The target was the urease accessory protein UreD from Enterobacteriaceae.

Target sequence: MNGCRRTPFFFPGARANLQTIFHLCATSTLLAWDLLCLGRPVMGETFSHGTLANRLEVWVDETPLLVERLRLADGQLACIAQRPWIGTLLFYPASETLLDGVRERLAGLASYAGASLTDGLLTVRFLSDDNLLCQRAMRDIWQFMRPHLTGKPPVPPRIWLT

Starting binder sequence: RPSVTITVDIDQDPDAPNRVRRQLFVEFTVPGDDGEPPILRFELALGDPDVTVESEVEDGNARISVTRQNNITFEFTARLRAP

All structures and effects on binding were computed, not measured, and reflect how a predictive model judged the interface.

## Step 1: L24S and T77W

Together, L24S and T77W greatly reduced predicted binding relative to the starting design, which served as the first template. Binder L24, on strand 2, had rested against target D34, and binder T77, on strand 6, against target I159. The mutant could not be placed reliably on the target, so the effect could not be traced to either mutation.

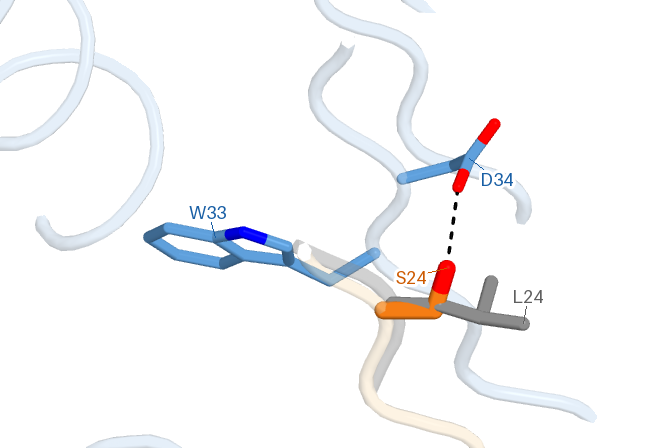
L24S beside target W33 and D34, with the old side chain in gray, the new one in orange and target residues in blue. Each close-up shows one of several predicted models, with close polar atoms joined by dashes; some don't hold up in repeat predictions, and the text doesn't count them.

## Step 2: L24I

Predicted binding was reduced by L24I. Whereas leucine had packed against target D34, isoleucine only grazed target T20, W33 and D34. Branching closer to the backbone probably made it a poorer fit, despite its equal size.

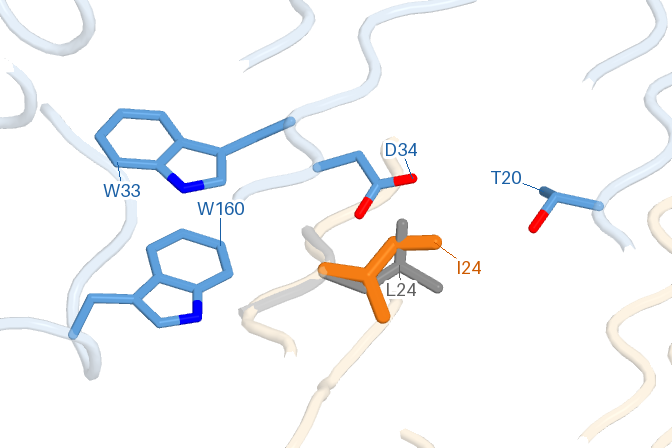
L24I with target T20, W33, D34 and W160.

## Step 3: V8K

V8K, on binder strand 1, reduced predicted binding. Both the old and new side chains lay against target L18. A charged lysine was plausibly a less suitable partner than valine for this nonpolar residue.

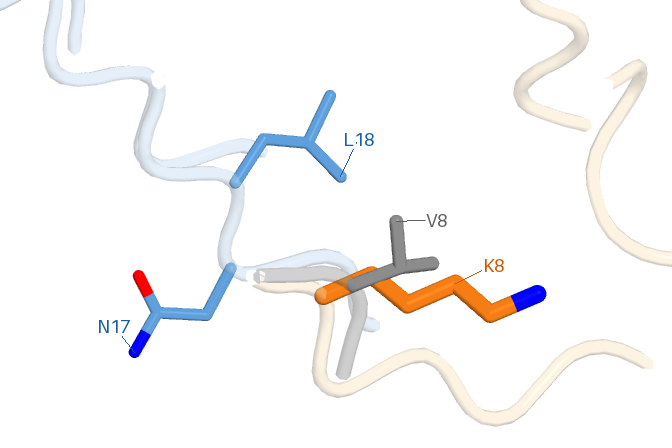
V8K beside target N17 and L18.

## Step 4: D9F

With D9F, on strand 1, predicted binding was reduced. Phenylalanine kept the aspartate's backbone hydrogen bond and packing with target N17, but the binder shifted, bringing its D13 against target P12 and its R19 against target G39. Accommodating the large ring may have required a less favorable position overall.

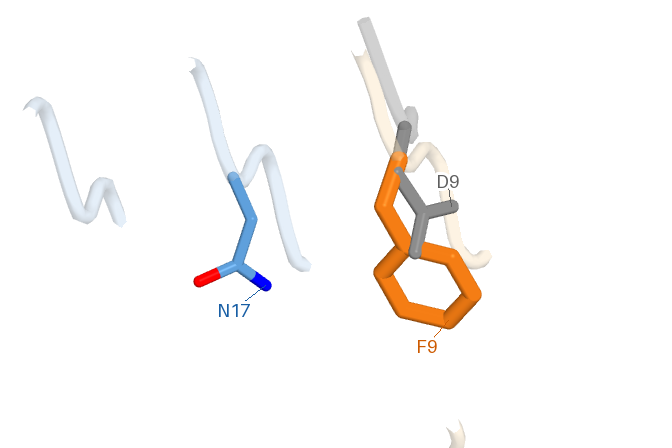
D9F next to target N17.

## Step 5: S3N

The strand 1 mutation S3N reduced predicted binding. Asparagine preserved the serine's backbone hydrogen bond to target H23 and added packing against the same residue. These contacts did not explain the decline.

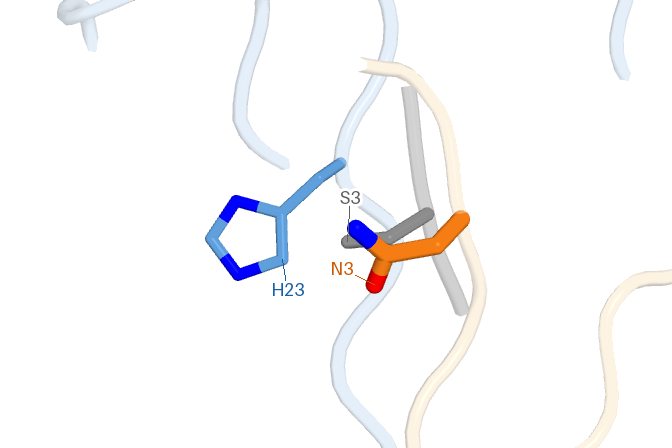
S3N next to target H23.

## Step 6: I6H

I6H caused a large reduction in predicted binding. The strand 1 isoleucine had made only marginal contact with target Q19 and T20, yet histidine left the complex without a dependable predicted arrangement. The nonpolar side chain may have helped hold the binder strand in place, a role that the more polar histidine would fill poorly.

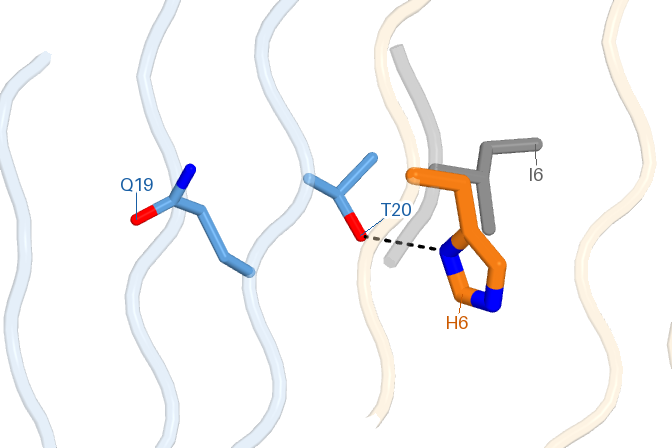
I6H near target Q19 and T20.

## Step 7: P31I and P83R

Combining P31I with P83R greatly improved predicted binding, and the double mutant became the template. On strand 2, binder P31 had simply packed against target T27; isoleucine kept that contact and added backbone hydrogen bonding to it. On strand 6, binder P83 had lacked a stable target contact, and arginine only brushed target T150.

Proline has no amide hydrogen and restricts the backbone, so replacing it at position 31 may have extended the pairing between binder and target strands. Neither mutation was tried alone, however, so the gain could be credited only to the pair.

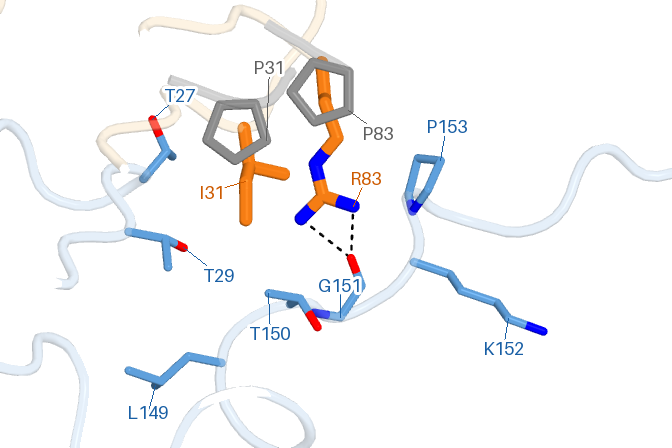
P31I and P83R with nearby target residues, including T27, T29, T150 and K152.

## Step 8: V8I

Against the new template, V8I sharply reduced predicted binding. Isoleucine packed against target L18 as valine had, leaving no obvious cause in the contacts. Since lysine had also been unfavorable here, limited room was a likelier shared explanation than charge.

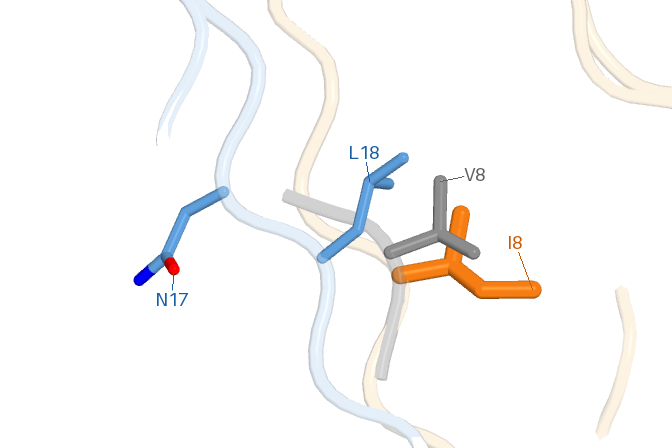
V8I beside target N17 and L18.

## Step 9: Q23R

Predicted binding was greatly reduced by Q23R, on strand 2. The backbone hydrogen bond to target L35 persisted, while binder R41 replaced binder R79 as a like-charged neighbor of target R146. Arginine may have been too long or too highly charged for a site where glutamine, in the starting design, had hydrogen-bonded to target W33.

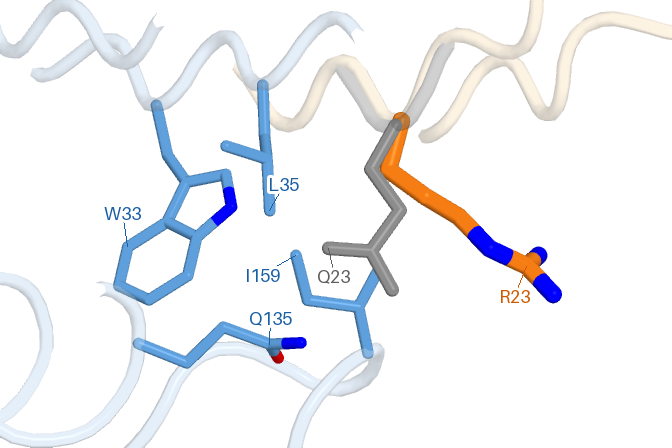
Q23R among target W33, L35, Q135 and I159.

## Step 10: P17Q and R83Y

The pair P17Q and R83Y strongly reduced predicted binding. In the binder loop, P17 had packed against target E45, whereas glutamine merely skimmed target H49. Tyrosine at binder position 83 exchanged the arginine's faint contact with target T150 for a hydrogen bond to target R146 and packing against target K152.

Elsewhere, binder N61 and R63 met target W160, but binder I31 lost its backbone pairing with target T27, and binder P2 and V20 lost their packing against target C25 and F47, respectively. These losses may have outweighed the gains, although the mutation responsible was not isolated.

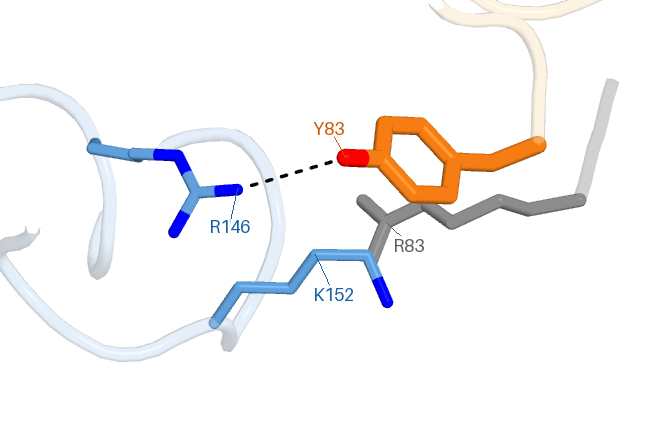
R83Y with target R146 and K152, the old binder superimposed on the new pose.

## Step 11: T29I

T29I improved predicted binding and was carried forward into the template, alongside P31I and P83R. Before and after the mutation, this strand 2 position formed a backbone hydrogen bond with the target's own T29, and no new contact accounted for the gain. Isoleucine retains the strand-favoring branched shape of threonine without its hydroxyl, which may have suited the local surface better.

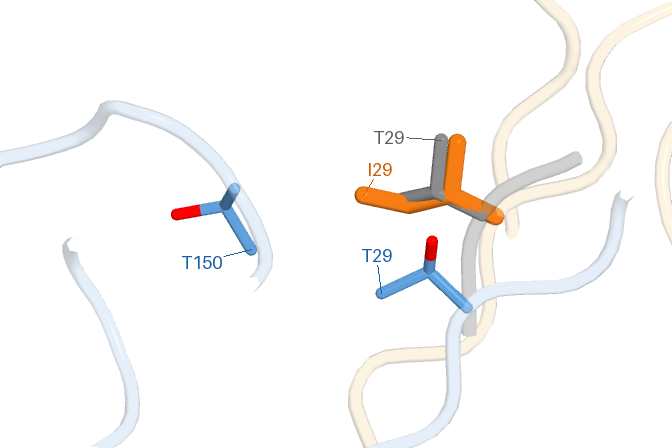
Binder mutation T29I with target T29 and T150.

## Step 12: T5E and T7R

Predicted binding was essentially unchanged by T5E with T7R, and the template was retained. The two strand 1 positions kept their backbone hydrogen bonds to target I21 and Q19, respectively, and the glutamate added packing against target H23. In the loop, binder N18 gained hydrogen bonds to the backbone of target S48 and H49, while binder R19 lost its salt bridge to target E45. The substitutions were perhaps tolerated because both positions engaged the target mainly through their backbones.

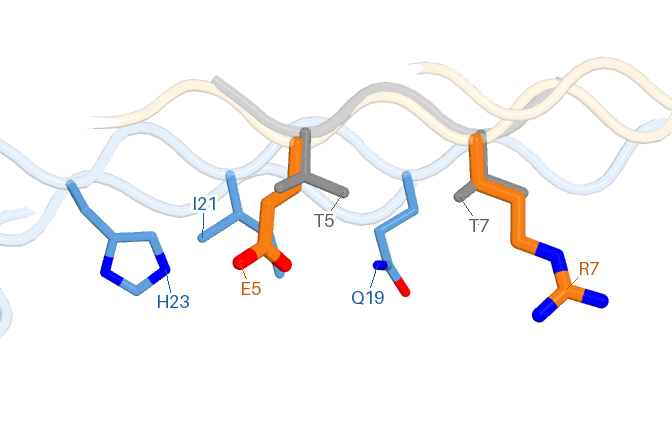
T5E and T7R alongside target Q19, I21 and H23.

## Step 13: T7R and D11E

When T7R was paired with D11E, predicted binding was greatly reduced. Their backbone hydrogen bonds to target Q19 and R15 remained. Binder A16 and N18 gained contacts, but packing was lost between binder R19 and target E45, and between binder F28 and target F22. The earlier tolerance of T7R cast suspicion on the longer acidic side chain at position 11 of strand 1, though D11E was never tested alone.

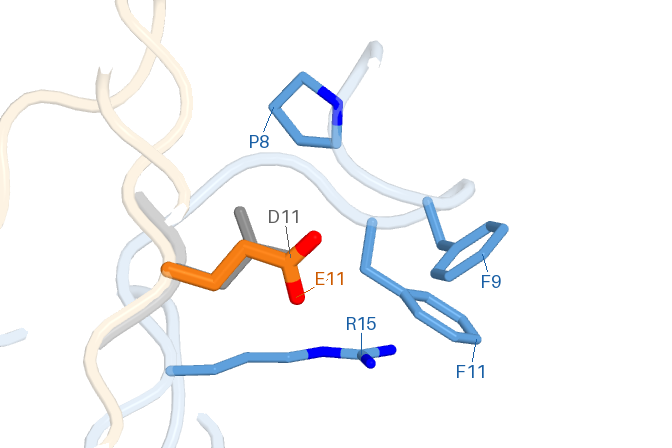
D11E with target P8, F9, F11 and R15.

## Step 14: R1E

R1E, at the binder's N terminus, reduced predicted binding substantially. Arginine had made no consistent target contact, and glutamate scarcely reached target H23. Binder I29 gained packing against target T29, but binder F28 lost contact with target F22 and binder I31 lost a hydrogen bond to target T27. The charge reversal may have acted indirectly, as its local contacts offered little explanation.

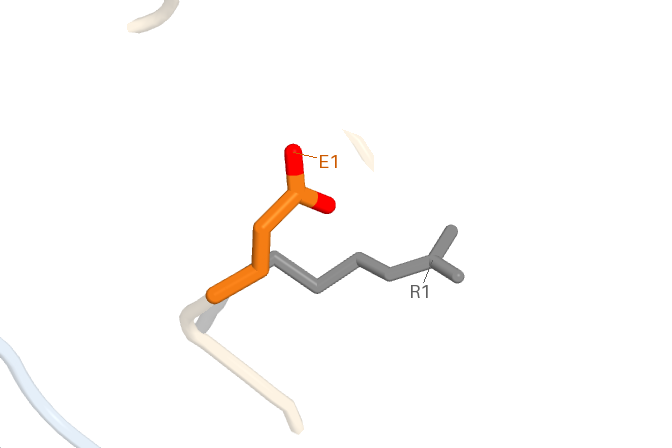
R1E, with no target residue close enough to be drawn.

## Step 15: V30E

A large reduction in predicted binding followed V30E, on strand 2. Both side chains made only light contact with target C25, T27 and S28. Although binder I29 gained packing against target T150, binder P2 came away from target C25 and binder R81 approached the like-charged target R146. Glutamate, being charged and less inclined than valine to form strands, may have unsettled this end of the interface.

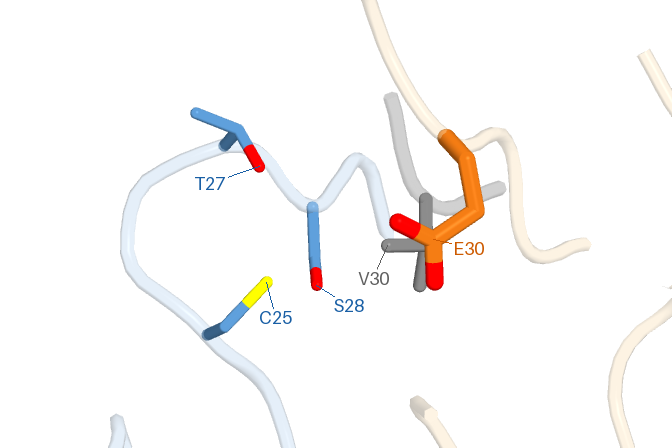
V30E near target C25, T27 and S28.

## Step 16: S3A and F25I

S3A and F25I together greatly reduced predicted binding. Both positions retained their backbone hydrogen bonds, to target H23 and W33, respectively. On strand 2, binder F25 had nestled against target W33, P157, I159 and W160; isoleucine kept the first two and reached target W142, but lost I159 and W160. The binder loop also rearranged, with P17 and N18 gaining contacts and R19 losing its salt bridge to target E45. A smaller side chain probably covered the nonpolar patch less well than the aromatic ring, although S3A may have contributed.

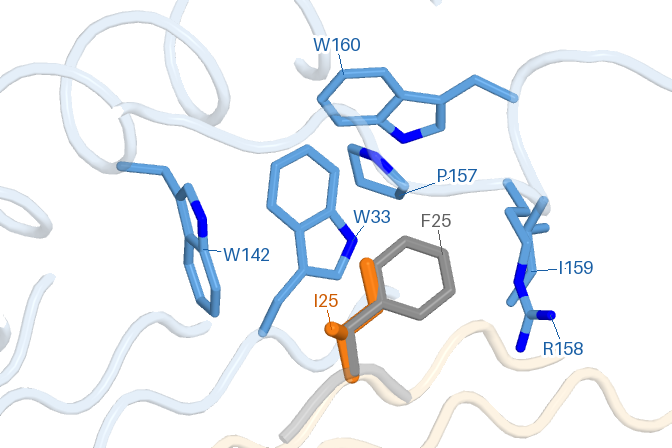
F25I among target W33, W142, P157, R158, I159 and W160.

## Step 17: Q23R and F25L

With Q23R and F25L, predicted binding was severely reduced. In the template, binder Q23 had hydrogen-bonded to target W33 and both paired and packed with target L35, while binder F25 covered the adjacent nonpolar patch. The mutant yielded no reliable model of the complex. Q23R alone had already been highly unfavorable in an earlier template, so the separate effect of F25L remained unknown.

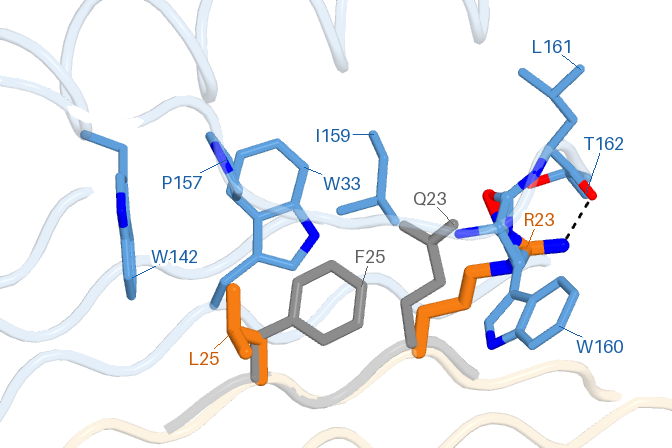
F25L and Q23R with nearby target residues, including W33, W142, P157, I159 and W160.

## The final design and the target's preferences

The best design was the template from step 11, carrying T29I, P31I and P83R. Its predicted binding was greatly improved over the starting design, and its interface was modelled with confidence.

Final binder sequence: RPSVTITVDIDQDPDAPNRVRRQLFVEFIVIGDDGEPPILRFELALGDPDVTVESEVEDGNARISVTRQNNITFEFTARLRAR

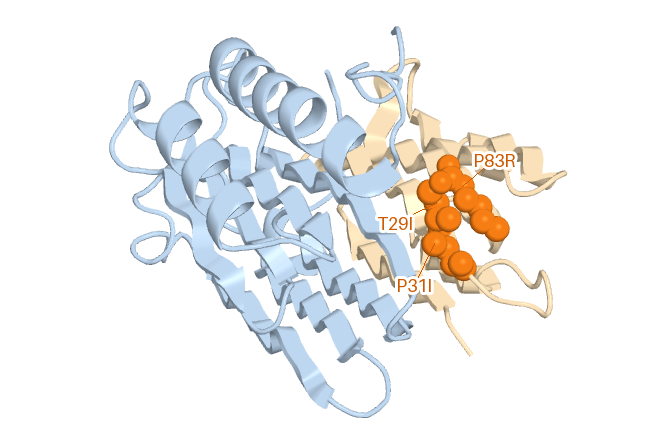
The whole final complex, with the target in pale blue, the binder in pale orange and side chains that differ from the start as orange spheres.

The predictions favored a binder that paired two strands with UreD through backbone hydrogen bonds. Binder positions 3, 5, 7, 9 and 11 ran along the target from H23 to R15, and the odd positions from 19 to 31 ran from target G39 to T27. Isoleucine was preferred to threonine at position 29, and isoleucine at 31 together with arginine at 83 was preferred to two prolines.

Among binder side chains, the predictions favored a compact valine at 8 against target L18, leucine at 24 against target D34, neutral glutamine at 23 beside target W33 and nonpolar residues at 6 and 30. They also favored keeping binder R1, S3 and D9. Support for aspartate at 11 and for an aromatic ring at 25, spanning target W33, P157, I159 and W160, came only from paired mutations. Binder R19, R22 and E27 formed modelled salt bridges with target E45, D34 and R146, respectively, and binder V4, V26 and F28 packed around target F22, but none of these was varied.

The changes to avoid, by these predictions, were larger side chains at binder positions 3, 8 and 9, histidine at 6, arginine at 23, isoleucine at 24 and glutamate at 1 or 30. New charges were tolerated at positions 5 and 7 when introduced together, whereas several positions with little direct target contact proved highly sensitive.